Engineer: The target is the enamine deaminase RidA from Alphaproteobacteria: MMTNISALPLSMVRQAGDLVFISGQLSLADGKVFGDDIVTQTGRALDGLEGHLASLGLDLTDVVKTTIWITSKENFAGFNTTYAARFSAPYPARSTVVSDLVLDGALVEIEAVAQLRR

The starting nanobody is: EVQLLESGGGLVQPGGSLRLSCAASGFPISLYVMSWVRQAPGKGPEWVSAIWIMYGLTDYADSVKGRFTISRDNSKNTLYLQMNSLRAEDTAVYYCAKHSLFDNNLIDYRGQGTLVTVSS

Predicted structure:
Amino acid sequence: MMTNISALPLSMVRQAGDLVFISGQLSLADGKVFGDDIVTQTGRALDGLEGHLASLGLDLTDVVKTTIWITSKENFAGFNTTYAARFSAPYPARSTVVSDLVLDGALVEIEAVAQLRR
Amino acid sequence: EVQLLESGGGLVQPGGSLRLSCAASGFPISLYVMSWVRQAPGKGPEWVSAIWIMYGLTDYADSVKGRFTISRDNSKNTLYLQMNSLRAEDTAVYYCAKHSLFDNNLIDYRGQGTLVTVSS
């Protein structure tokens, strides 16, 4: 009998054709936000993204789209510098928006779409 | 390669306790929904408990709520099931299971299991 975890109705990854959609990544440790600064949280969110990509045989160069929510304009420069160090050209298409986030203490969330290798 | 190795089963009297362990290798458990499934002799498999480790979310079958606790140690890549107030109907082979990233409801790997026998 298969279990259903219905408390959070989402899949970490969904595949549609050659694309995989990866749920928004946060700097989480045991269900809580870890880190009190944008550099730490961005790095850890990208580490999580990288971990999910690796389980699919992919890496950050396979990411074609990112969507980023940050909670304050003041954090954009720190976010962007940290992000830039992890990607290389050609960069993913990107949206970056200011918004509140659901988890207490979250400064950034990163959603991604990657392309499966042919 | 994905491996799941359960341990901690044994013979225990009704009302007793056991802690099961599942050592995982080949993947980091922190990225997945992990679960315990049990199969009593001559019966079909029964889901017992699950945890979505990233979010810290847990779920339990009604038959074990308040008696069993699922937990993990991410640094040891190990899943646990604490079983208290054991009853004869808890007698089963207990399996650790990894769920697919593509479908939280789909188990894609399970171990060989550990036998728990509850008898007076």
């Amino acid at each position: 009998m298969m279990t259903n975890i219905s408390a959070l109705p989402l899949s970490m990854v969904r595949q549609a054709g050659d694309l995989v959609f990866i749920s928004g990544q946060l700097s989480l440790a045991d269900g809580k936000v870890f880190g009190d600064d944008i550099v730490t949280q961005t790095g850890r969110a990208l580490d999580g993204l990288e971990g999910h990509l690796a389980s699919l045989g992919l890496d950050l160069t396979d990411v074609v789209k990112t969507t980023i929510w940050i909670t304050s304009k003041e954090n954009f420069a720190g976010f962007n510098t940290t992000y830039a160090a992890r990607f290389s050209a050609p960069y993913p298409a990107r949206s970056t928006v200011v918004s509140d986030l659901v988890l207490d203490g979250a400064l950034v969330e990163i959603e991604a779409v990657a392309q499966l290798r042919r | 390669e994905v491996q799941l190795l359960e341990s901690g089963g044994g013979l225990v009297q009704p009302g007793g306790s056991l802690r099961l362990s599942c050592a995982a290798s080949g993947f980091p458990i922190s990225l997945y929904v992990m679960s315990w499934v049990r199969q009593a002799p001559g019966k079909g498999p029964e889901w017992v408990s699950a945890i979505w480790i990233m979010y810290g979310l847990t779920d339990y079958a009604d038959s074990v709520k308040g008696r069993f606790t699922i937990s993990r140690d991410n640094s040891k890549n190990t899943l646990y099931l604490q079983m208290n107030s054991l009853r004869a109907e808890d007698t089963a082979v207990y399996y650790c299971a990894k769920h697919s990233l593509f479908d939280n409801n789909l188990i894609d790997y399970r171990g060989q299991g550990t036998l728990v026998t509850v008898s007076s």

Analyst: Every structure here, and every gain, loss or tie, is computed rather than measured.

Engineer: Numbering each chain sequentially, what do binder mutations V33H and A50F do?

Analyst: Predicted affinity is far lower. V33 in CDR1 and A50 in CDR2 both rest against target I5, and the variant has no reliable pose. The two rings may crowd that spot.

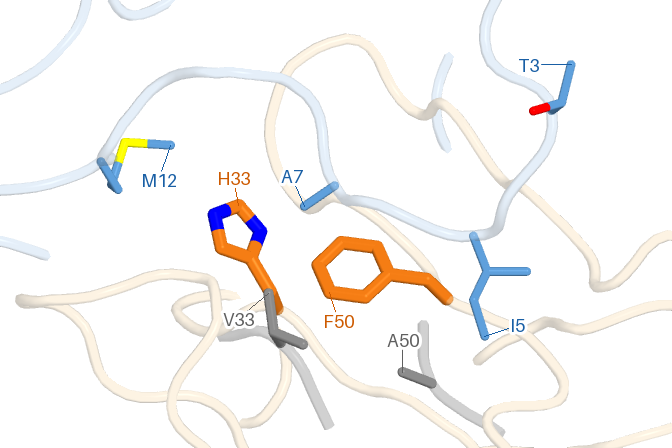
V33H and A50F near target T3, I5 and M12, with old side chains gray, new ones orange and target residues blue. Each close-up shows one of several predicted models, with close polar atoms joined by dashes; the text counts only contacts that most of the models share.

Engineer: What about W52Y with I107V?

Analyst: The prediction is about level, so the baseline stays. In CDR2, Y52 keeps tryptophan's contacts with target I5 and L8 but drops L10, while other contacts come and go. Neither residue at CDR3 position 107 steadily touches the target.

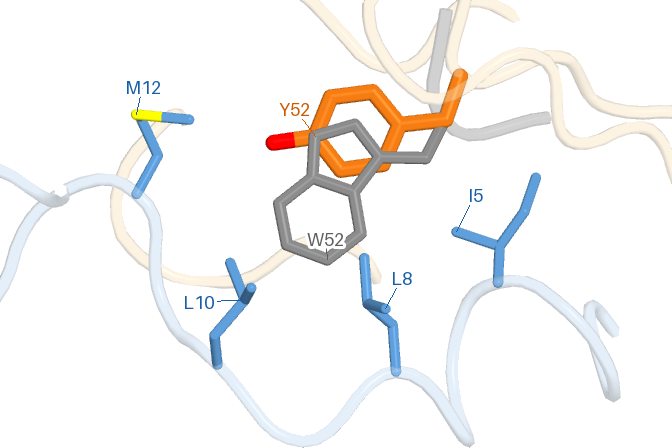
W52Y beside target I5, L8 and L10.

Engineer: And Y32L with I51Q?

Analyst: That comes out far behind in the prediction, with no dependable placement. Binder Y32 only grazes target S55, and binder I51 target I5, so the contacts don't explain it.

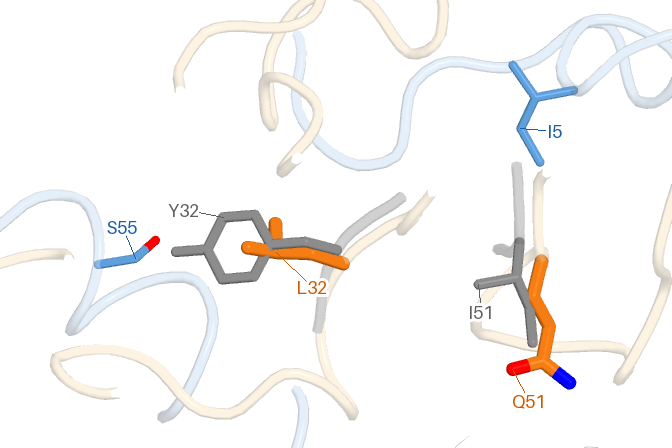
Y32L and I51Q with target I5 and S55.

Engineer: How do V33I and L101I fare?

Analyst: Predicted affinity is higher, making this the baseline. I33 still meets target I5. In CDR3, I101 keeps the packing on target M12 and V13 and the backbone hydrogen bond to V13, adding another to M12 and contact with L56. Binder Y32 and W47 also gain packing on target S55 and M1, respectively. Neither mutation can be credited alone.

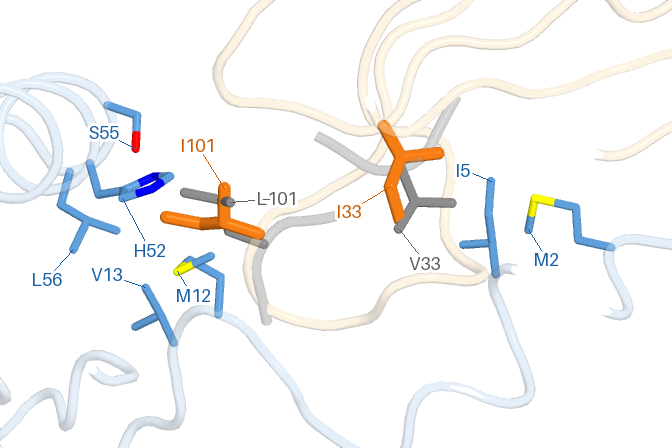
V33I and L101I among target I5, M12, V13 and L56.

Engineer: What if Y32H accompanies W52Y?

Analyst: The modelled interaction gets much stronger, and both carry forward. Y32 lay against target S55 and bonded to the backbone of G51; H32 instead hydrogen-bonds to S55. Y52 retains target I5 and L8, though binder M54 loses target L28. Since W52Y was in a neutral pair earlier, histidine's polar pairing with serine may be responsible, but no variant isolates it.

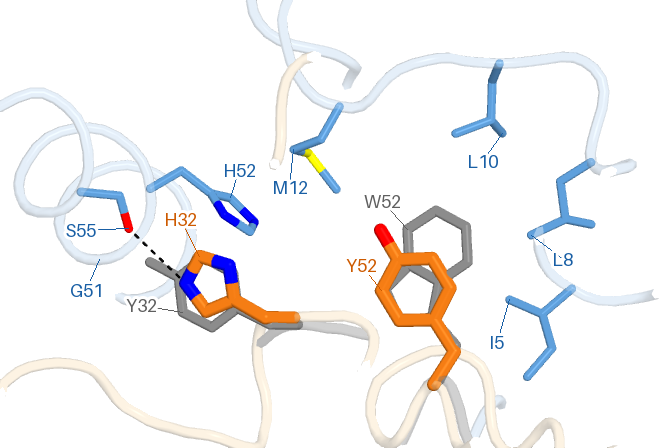
Y32H and W52Y with target I5, L8, G51 and S55.

Engineer: What comes of I33L and I53L?

Analyst: Predicted affinity is much lower. Binder position 33 loses its hold on target I5, while position 53 still just brushes target D30 and G31. Valine and isoleucine both reach I5, so branching near the backbone may matter.

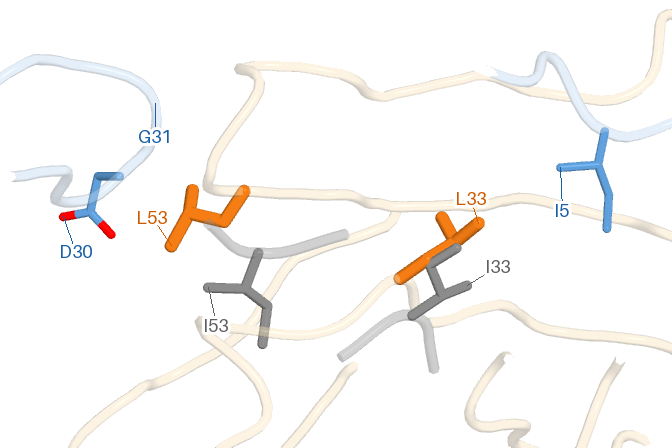
I33L and I53L near target I5, D30 and G31.

Engineer: And Y52R with L57F?

Analyst: It falls far behind in the prediction and has no trustworthy pose. Both original CDR2 residues cover target I5 and L8, a greasy patch that plausibly suits neither a charge nor extra bulk.

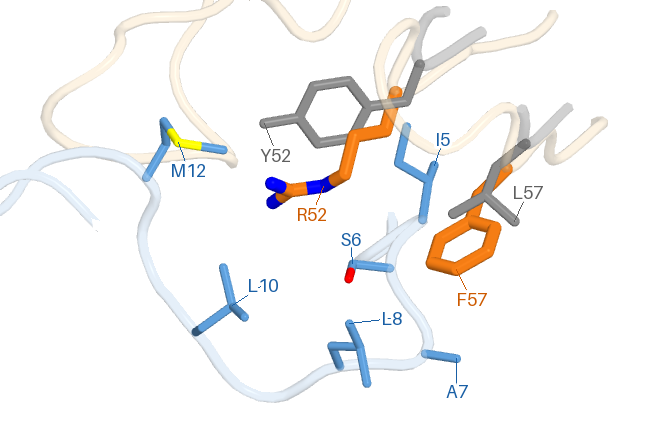
Y52R and L57F around target I5, L8 and L10.

Engineer: How about I53R and F102V?

Analyst: The modelled interaction gets far weaker, leaving the placement uncertain. Binder I53 hardly engages, but F102 in CDR3 leans on target V13 and L56. Valine may be too short to replace that ring, though arginine could also hurt.

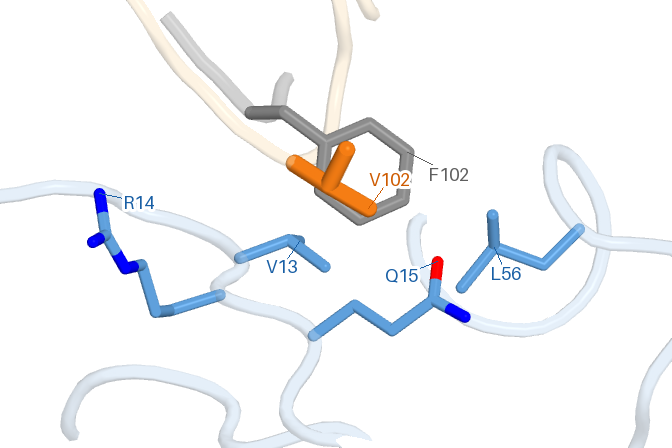
F102V beside target V13, Q15 and L56.

Engineer: What do H32T and N105V give?

Analyst: Much lower predicted affinity, without a settled pose. Binder N105 only skims target M2 and S6, whereas H32 bonds to target S55. Threonine might not span that gap.

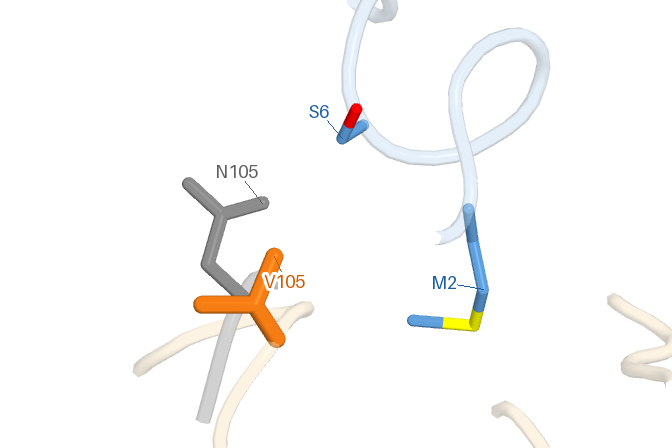
N105V near target M2 and S6.

Engineer: And A50I with M54S?

Analyst: This variant trails badly in the prediction and cannot be placed reliably. Binder A50 sits just by target I5, while M54 in CDR2 contacts target M12 and pairs backbones with G31. Serine probably gives up that packing, and isoleucine may crowd.

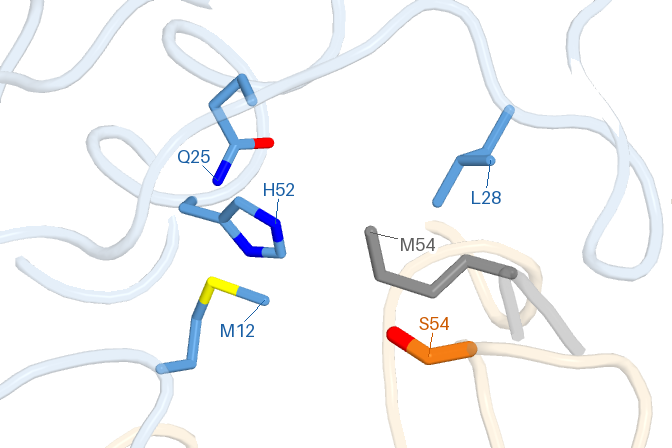
M54S, overlaid on the baseline pose, with target M12, Q25 and L28.

Engineer: What about M54N with G56D?

Analyst: Predicted affinity drops sharply, and no clear pose emerges. Asparagine is a polar substitute for the methionine against target M12. Binder G56 lies near target D30 and G31, so aspartate could be repelled by D30.

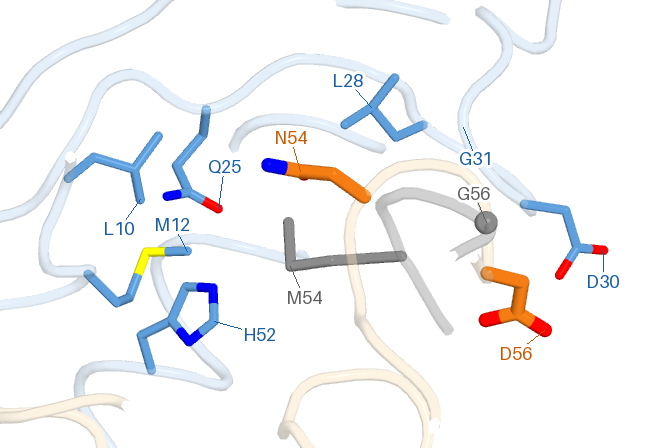
M54N and G56D, overlaid on the baseline pose, with target M12, D30 and G31.

Engineer: How do A50M and D59N do?

Analyst: The modelled interaction is much weaker, its geometry unresolved. Binder D59 touches target N4 and bonds to its backbone, which a neutral amide may do less well. Every enlargement of A50 accompanies a large loss, suggesting little room near target I5, though each has a partner mutation.

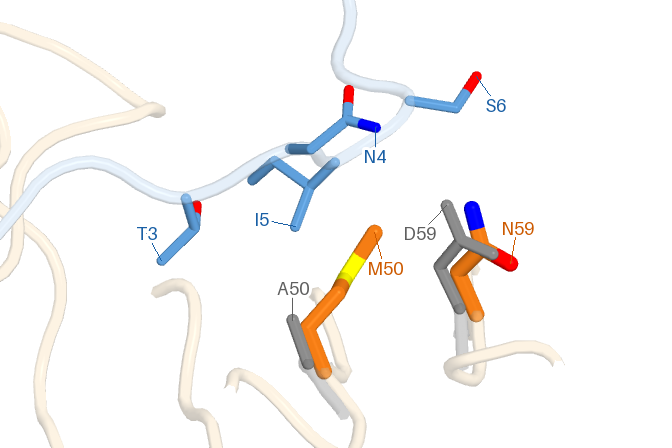
A50M and D59N by target T3, N4 and I5.

Engineer: And H32S with Y55N?

Analyst: They come out far behind in the prediction, with no convincing pose. In the baseline, H32 bonds to target S55, and Y55 in CDR2 covers target M12 and L28. The shorter replacements may reach neither site.

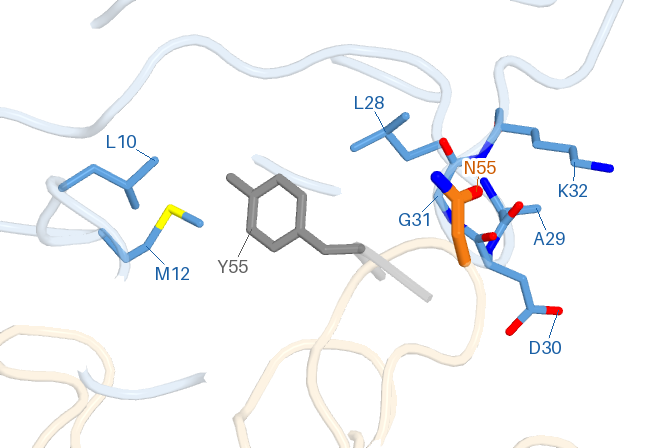
Y55N, overlaid on the baseline pose, near target M12, L28 and D30.

Engineer: What happens with F102G and N104W?

Analyst: Predicted affinity is far lower, and the new contacts are uncertain. Glycine removes the ring that meets target V13 and L56, while tryptophan replaces an asparagine bonded to the backbone of target L10. Either could unseat CDR3.

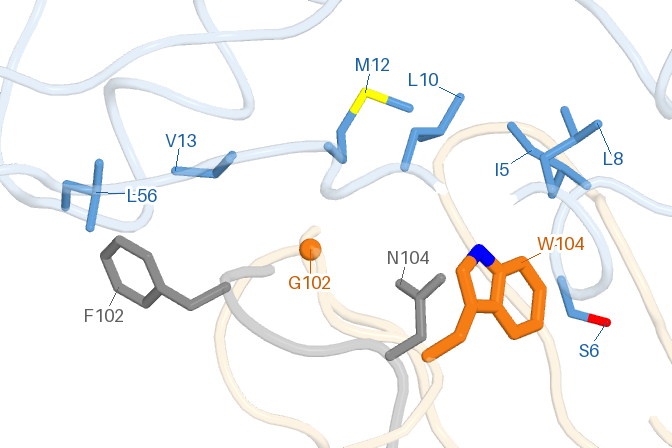
F102G and N104W among target L10, V13 and L56.

Engineer: What about T58I with I101L?

Analyst: The pair comes out ahead in the prediction and becomes the baseline. T58 only grazed target I5; I58 makes a backbone hydrogen bond with target N4, which binder L57 now contacts too. L101 keeps both backbone bonds and adds target M12 and H52 to its packing on V13 and L56. Both directions of the leucine–isoleucine swap appear in improved variants, so their partner mutations may matter more.

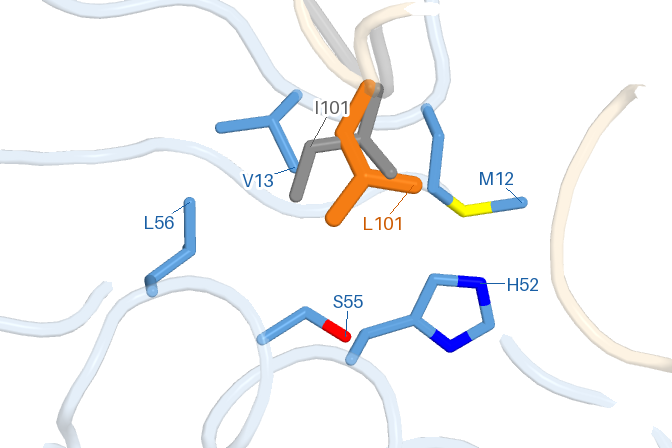
I101L with target M12, V13, H52 and L56.

Engineer: And Y55W with L101Q?

Analyst: The modelled interaction gets far weaker. W55 keeps target L28 but trades target L8 and M12 for L103. Q101 retains the backbone bonds and replaces packing on target H52 with hydrogen bonds. Binder L31 loses target H52, and binder M54 leaves target M12 while gaining L28 and D30. The added polar bonds apparently don't repay the disturbed hydrophobic packing.

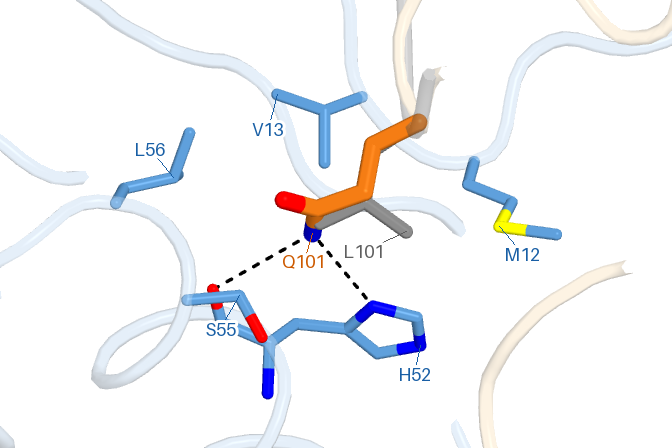
L101Q beside target M12, V13, H52 and L56.

Engineer: Which design is best overall?

Analyst: The one carrying Y32H, V33I, W52Y and T58I, with leucine restored at 101. It is far ahead of the start in the prediction, with a confidently modelled interface: EVQLLESGGGLVQPGGSLRLSCAASGFPISLHIMSWVRQAPGKGPEWVSAIYIMYGLIDYADSVKGRFTISRDNSKNTLYLQMNSLRAEDTAVYYCAKHSLFDNNLIDYRGQGTLVTVSS

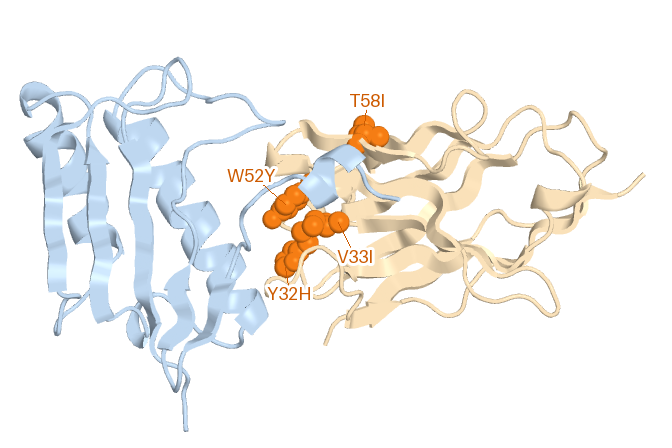
The final complex, with the target pale blue, the binder pale orange and side chains that differ from the start as orange spheres.

Engineer: What does this target want from a binder?

Analyst: The predictions favor closely fitted hydrophobic side chains. Binder I33, Y52 and L57 cover the target's I5 and L8 patch; M54 and Y55 cover its M12 and L28 patch; and leucine or isoleucine at 101, with F102, covers its V13 and L56.

Around these, they favor polar anchors: binder H32 to target S55, D59 to the target backbone from T3 to I5, N104 to that of L10, and a salt bridge from framework R72 to target D30. Binder positions 54, 58 and 101 add backbone bonds.

Because the mutations come in pairs, the cautions are inferences: avoid bulk at binder position 50, leucine at 33, charge at 52 or 56, and small or polar replacements at 54, 55, 101 and 102.